Interviewer: The target is a bacterial phosphoesterase: MKIGVLSDTHLHSLDAGSKLASKLLNGPFTDVDVILHAGDCVFTDLENCFYPIPWYGVRGNMDVGQATLPVSRVLDLGGKKIGMIHGWGSGCDIETHVLDYFADCHLDVLIFGHSHRPVCRQLNNMLLLNPGSPTDRRSAPYHTVALLNIESDAVTAEIIRIDNRVTSKHYEKG

The starting minibinder is: SIPEEMRRLWLEIYRLGEQNPLRNEELMREASETLRAARDAPEEEDEEIARILRRLVREVERRARQ

The predicted pose of the binder on its target:
Amino acid sequence: MKIGVLSDTHLHSLDAGSKLASKLLNGPFTDVDVILHAGDCVFTDLENCFYPIPWYGVRGNMDVGQATLPVSRVLDLGGKKIGMIHGWGSGCDIETHVLDYFADCHLDVLIFGHSHRPVCRQLNNMLLLNPGSPTDRRSAPYHTVALLNIESDAVTAEIIRIDNRVTSKHYEKG
Amino acid sequence: SIPEEMRRLWLEIYRLGEQNPLRNEELMREASETLRAARDAPEEEDEEIARILRRLVREVERRARQ
């Protein structure tokens, strides 16, 4: 199972959303089975730019008036438990907050956003993943998304740079 | 395919609707809600949903001619 992961898109128009969707679907998100968005979508119709691919989103700080978006999700995809929450706070506290939020859950993957900085590392028996932002990198060196690959006995992820052309930095579980 | 047509119809409603957003806000919202709901609908409803979106395209096109 191949999962496209993005966050903090901060888009304000259909034109921007359509362009991003086209770029990803013709590149790193070719043949993805599911898309996950870790919040701060802002343009709520971005989901429709990826139709008909299954889409799961969570509410970010800038997703005002989006009462139908849940604060968090625990998804069962490919036989693995995936927790997702946007995150809150600043600096190094963000990871502490999202880890504490899911402390009583068994997760194979924890996905968050908010910082706009990509993270892909193993934490005990769980993959900790932040895709960064494809459109608003802030202090991060690149605009990024992630791919999450779930196979019967493995969970791996890649952080993918999408500035001028798609490049990937391959990350494995751990 | 019917799902790809549904997306194209939604894009068209939105693009035309944005030319006069005060007039077309409810049509654009209806189109977005229709496509969002289609993700949860059985595949056999796709043809009916596409017909709804085609009707919305005709309405926004009609308003654009005025």

Designer: Every structure and outcome here is a computed prediction, with no laboratory measurement behind it.

Interviewer: I'm tempted to drop the binder replacement S32A. Would I miss a better binder?

Designer: No, predicted binding declines. Alanine keeps Ser32's backbone hydrogen bond to target Asn48 but lacks the hydroxyl that bonds to target Asp45, which probably explains the loss.

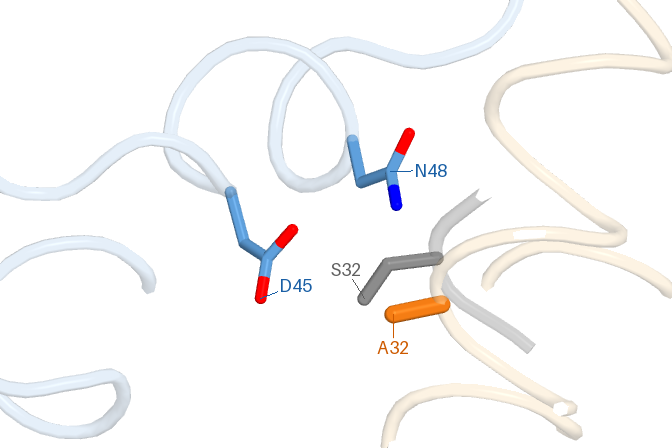
S32A beside target Asp45 and Asn48, with the old side chain gray, the new one orange and target residues blue. The close-ups each come from a single predicted structure, whose polar contacts are dashed; the text counts only contacts that most of the models share.

Interviewer: Does R39M reduce affinity?

Designer: Yes, predicted affinity falls sharply. On binder helix 2, Arg39 forms a salt bridge with target Glu47, hydrogen-bonds to the backbones of Glu47 and Ile53, and rests against Tyr51. Methionine cannot reproduce those polar links, which may be why the variant has no reliable placement.

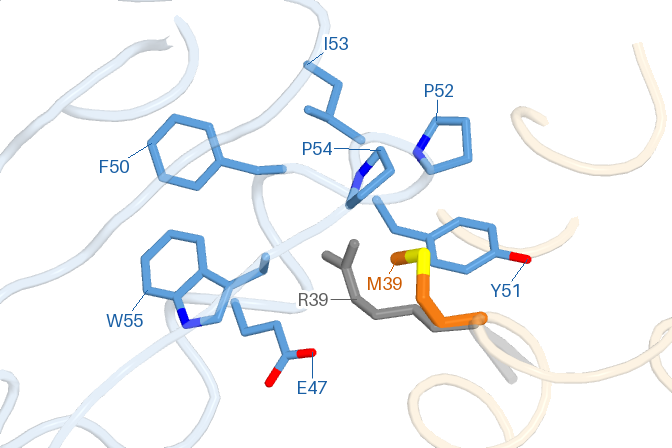
R39M with nearby target residues including Glu47, Tyr51 and Ile53.

Interviewer: Does L35M impair binding?

Designer: Yes, modelled binding is impaired. Both side chains lie against target Asn48 and Tyr51, but binder Ser32 loses its backbone hydrogen bond to Asn48. Branched leucine may seat the helix better than the longer methionine.

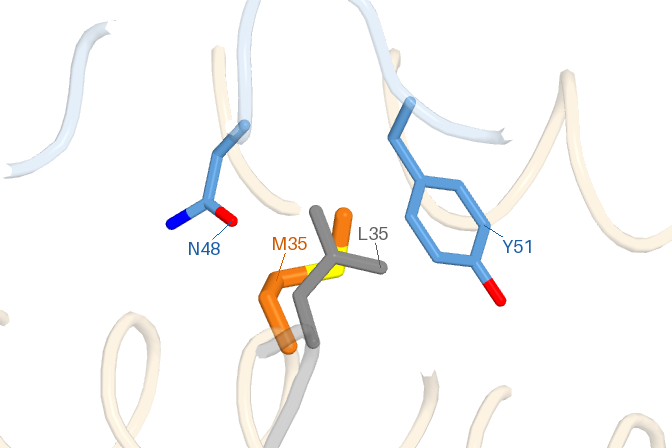
L35M beside target Asn48 and Tyr51.

Interviewer: Can R36I be regarded as beneficial?

Designer: No, it's predicted to be detrimental. Binder Arg36 forms salt bridges with target Asp45 and Glu47 and hydrogen-bonds to Thr44's backbone. With isoleucine the docking becomes uncertain, plausibly because that acidic patch loses a positive partner.

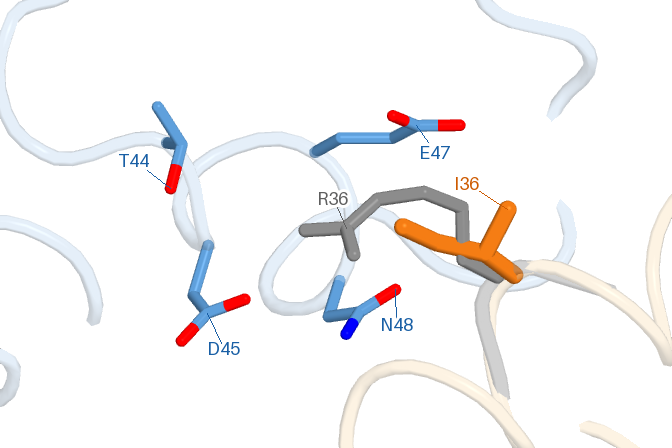
R36I overlaid on the earlier pose, with target Thr44, Asp45, Glu47 and Asn48.

Interviewer: Assume W10F and S32V are introduced together. Is binding predicted to drop?

Designer: Yes, it's predicted to drop steeply. Binder Trp10 spans target Leu14, Asp45, Asn48 and Cys49, while binder Ser32 bonds to Asp45. With a smaller ring and no hydroxyl, no convincing complex emerges, though this pair cannot apportion the blame.

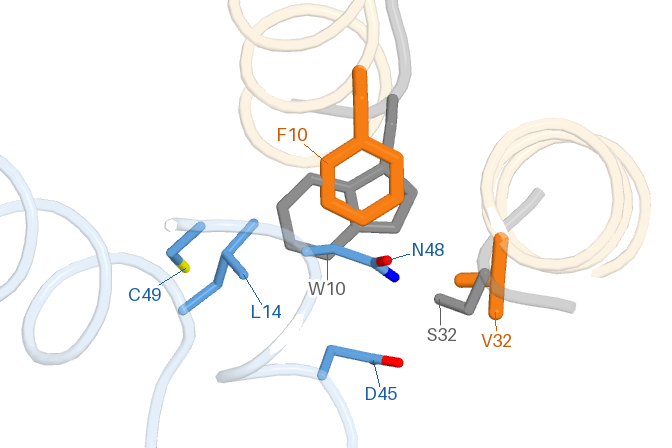
W10F and S32V with target Leu14, Asp45, Asn48 and Cys49.

Interviewer: Would skipping L11R mean missing a better binder?

Designer: No, expected binding is far weaker. Binder Leu11, on helix 1, contacts target Leu14. Arginine leaves the arrangement unresolved, perhaps because a charge suits that hydrophobic neighbor poorly.

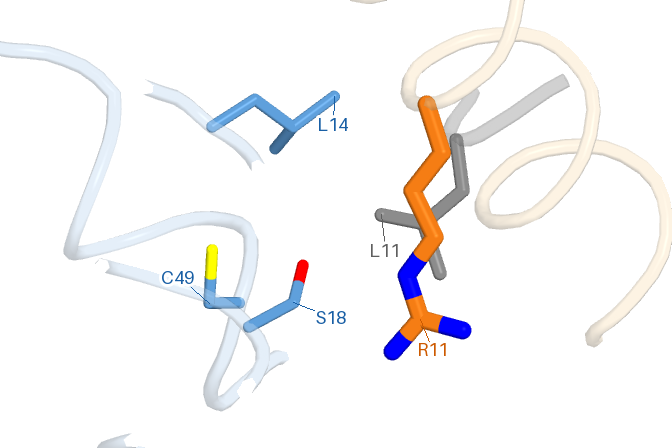
L11R near target Leu14, Ser18 and Cys49.

Interviewer: Do P3A and L11M together reduce affinity?

Designer: No, computed affinity increases, making this variant the current lead. Binder Pro3 contacts target Pro52, whereas Ala3 reaches Tyr51 too. Binder Met11 only grazes target Leu14 and Ser18. The added Tyr51 contact may help, but neither replacement can be credited alone.

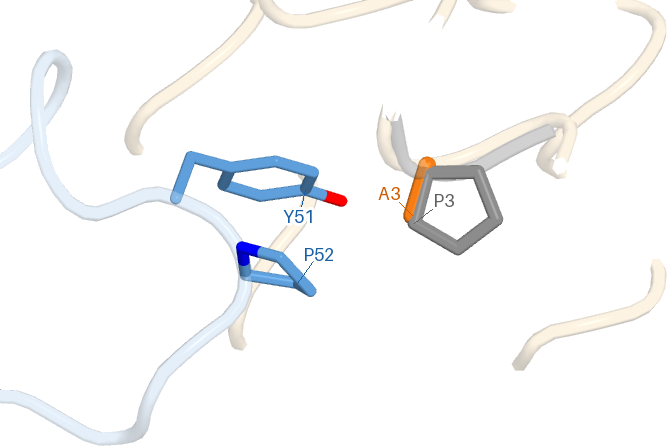
P3A beside target Tyr51 and Pro52.

Interviewer: On that lead, does Y14R with R36Y impair binding?

Designer: Yes, severely, according to the prediction. Binder Tyr14 lies against target Leu14, Phe43 and Asp45, and binder Arg36 pairs with Asp45 and Glu47. The variant cannot be placed with confidence. Losing the aromatic packing, the salt bridges or both could be responsible.

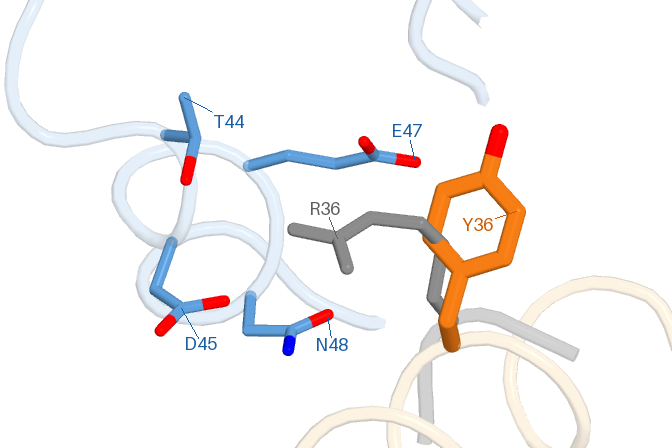
R36Y overlaid on the earlier pose, with target Thr44, Asp45, Glu47 and Asn48.

Interviewer: Is M28I beneficial for engaging the target?

Designer: Yes, it's predicted to be, and it joins the current lead. Neither methionine nor isoleucine at this helix 2 position touches the target consistently, so the contacts don't explain the gain.

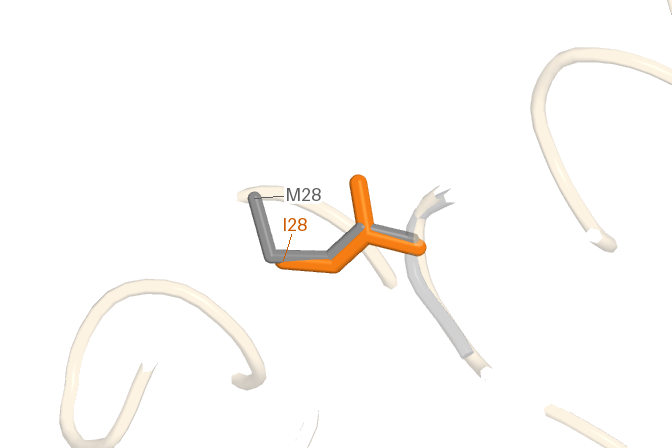
M28I, with no target residue close enough to draw.

Interviewer: Suppose we add R15V. Is binding expected to drop?

Designer: Yes, a large drop is expected. In the current lead, Arg15 leans on target Leu14, while the valine variant has no dependable docking. Valine may be too short to replace arginine's long hydrocarbon stem, and it also favors helices less.

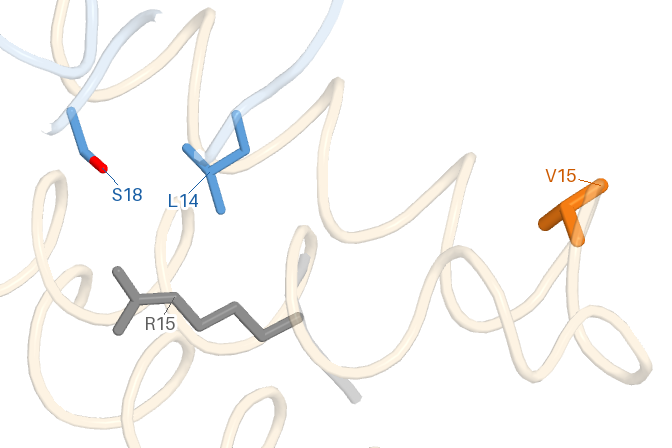
R15V overlaid on the earlier pose, with target Leu14 and Ser18.

Interviewer: If I leave out R7E, do I miss a better binder?

Designer: No, predicted binding declines greatly. Binder Arg7 lies along target Tyr51 and hydrogen-bonds to its backbone. Glutamate yields no trustworthy complex, possibly because it is shorter, cannot donate that bond and brings negative charge toward an acidic surface.

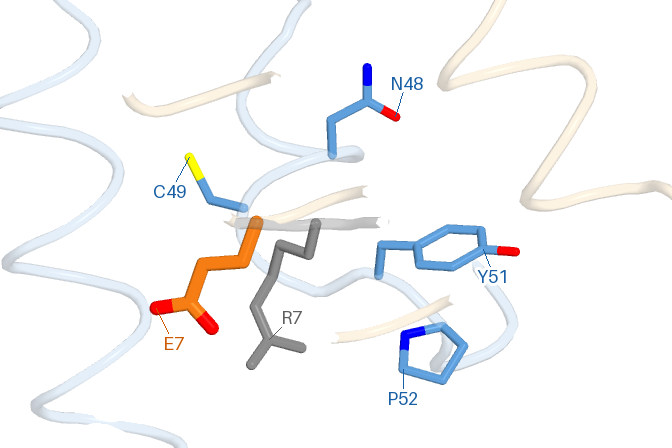
R7E overlaid on the earlier pose, with target Asn48, Cys49, Tyr51 and Pro52.

Interviewer: Does W10F by itself reduce affinity?

Designer: Yes, modelled affinity decreases sharply. Phenylalanine retains target Asp45 and Asn48 but loses Leu14 and Cys49. Binder Met11 picks up Cys49 without rescuing the result. Tryptophan's broader double ring seems necessary to cover this patch.

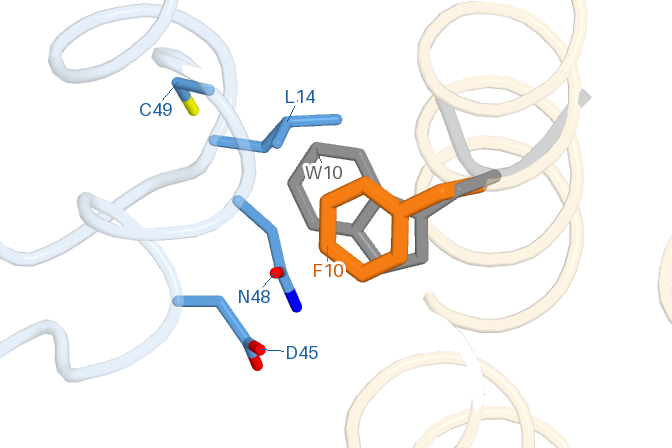
W10F with target Leu14, Asp45, Asn48 and Cys49.

Interviewer: Does combining S32G and R36E impair binding?

Designer: Yes, predicted binding suffers badly. Binder Gly32 merely brushes target Asn48, losing both of serine's hydrogen bonds, and Glu36 has no lasting contact in place of arginine's salt bridges. Binder Arg7 and Met11 gain target Cys49, while Ala3 loses target Tyr51. Repulsion from target Asp45 and Glu47 is plausible, but glycine could also loosen the helix.

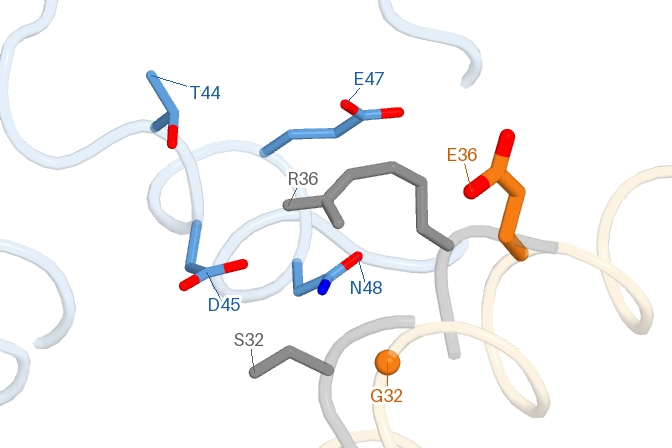
S32G and R36E with target Thr44, Asp45, Glu47 and Asn48.

Interviewer: Can R7T be counted as beneficial?

Designer: No, the computed effect is detrimental. Threonine only skims target Asn48 and Tyr51, giving up arginine's packing and its hydrogen bond to the Tyr51 backbone. As with glutamate, reach seems to matter; the smaller penalty may reflect threonine's lack of negative charge.

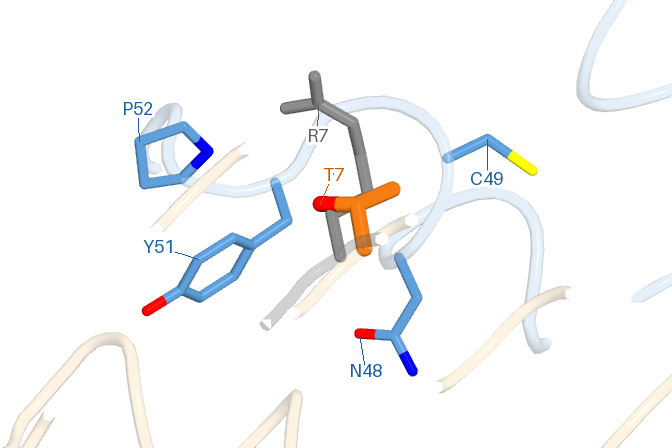
R7T near target Asn48, Cys49, Tyr51 and Pro52.

Interviewer: Assume L22E is introduced. Is binding predicted to fall?

Designer: No, it's predicted to rise, so the current lead takes it on. Neither residue at this helix 2 position makes steady target contact. Glutamate might suit the binder's own surface better, but the interface offers no explanation.

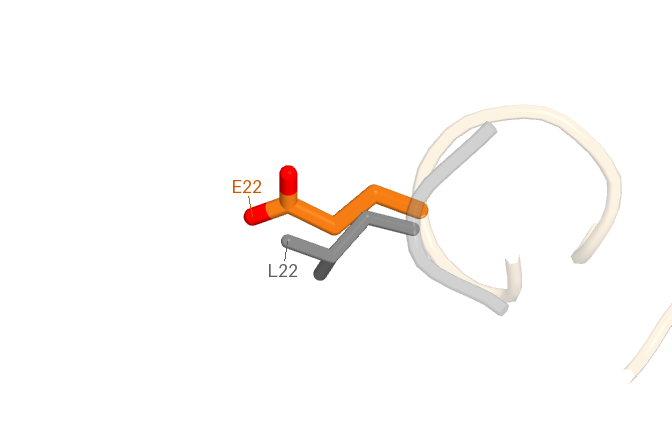
L22E, with no target residue near enough to show.

Interviewer: Would discarding M6V cost me a better binder?

Designer: No, modelled binding is much weaker. Both side chains on binder helix 1 touch target Tyr51, so the contacts alone don't account for it. Short, beta-branched valine may fit the ring or the helix less well.

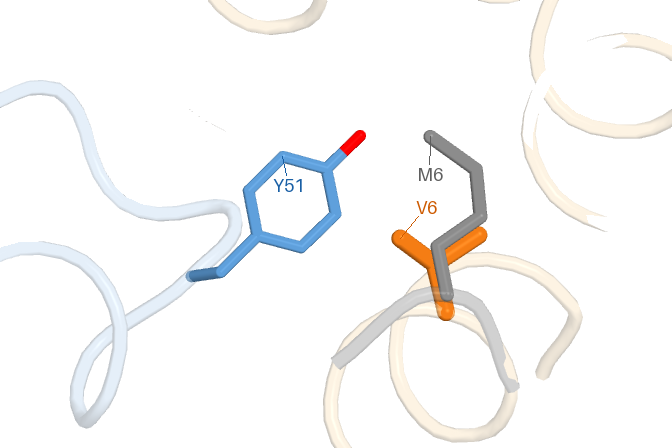
M6V beside target Tyr51.

Interviewer: Do L35P and D46E together reduce affinity?

Designer: Yes, predicted affinity plunges, and the binder's placement becomes uncertain. Binder Leu35 sits against target Asn48 and Tyr51, whereas Asp46, on binder helix 3, has no steady target contact. Proline distorting helix 2 is the likelier cause, though it isn't isolated.

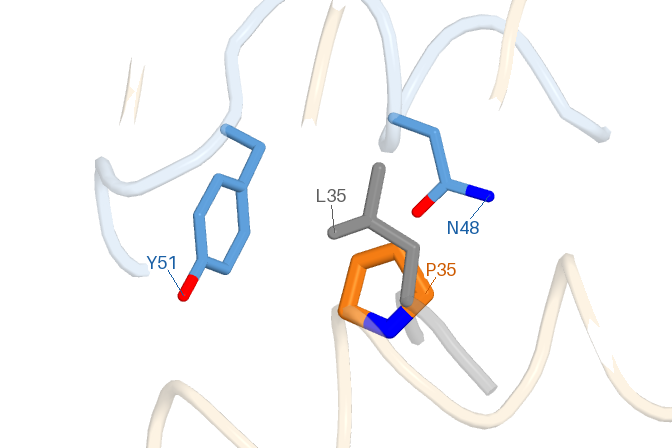
L35P beside target Asn48 and Tyr51.

Interviewer: Which design comes out best overall?

Designer: The one carrying P3A, L11M, L22E and M28I. It has a confidently modelled interface and is predicted to bind far better than the start: SIAEEMRRLWMEIYRLGEQNPERNEELIREASETLRAARDAPEEEDEEIARILRRLVREVERRARQ

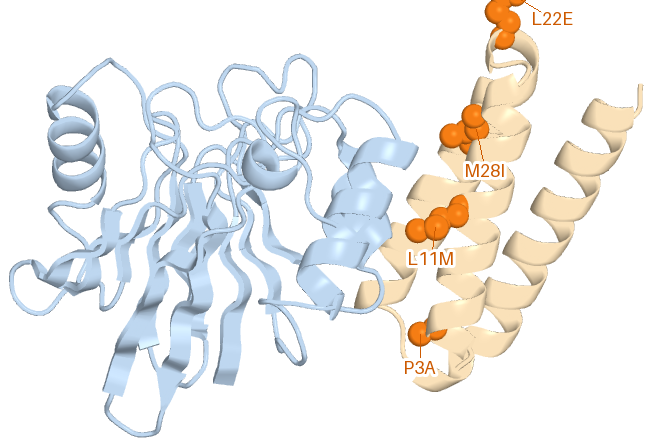
The final complex, with the target pale blue, the binder pale orange and side chains that differ from the start as orange spheres.

Interviewer: What does this target want from a binder?

Designer: The predictions favor two helices that surround target Tyr51 and complement the acidic patch nearby. Binder Ala3, Met6, Arg7, Leu35, Ala38 and Arg39 gather around that tyrosine. Shape appears to matter there, since even the hydrophobic replacements M6V and L35M fare worse.

They favor arginines at binder positions 36 and 39 for the patch formed by target Asp45 and Glu47, another at 7 to reach the target backbone, and serine's hydroxyl at 32. Binder position 10 prefers tryptophan's broad ring, with Tyr14 adding aromatic packing alongside it.

They disfavor removing those arginines, shrinking Trp10, or placing arginine at 11 or valine at 15; proline at 35 is also suspect. The predicted gains come from the paired replacements at 3 and 11 and from positions 22 and 28 outside the interface, all with the central contact residues preserved.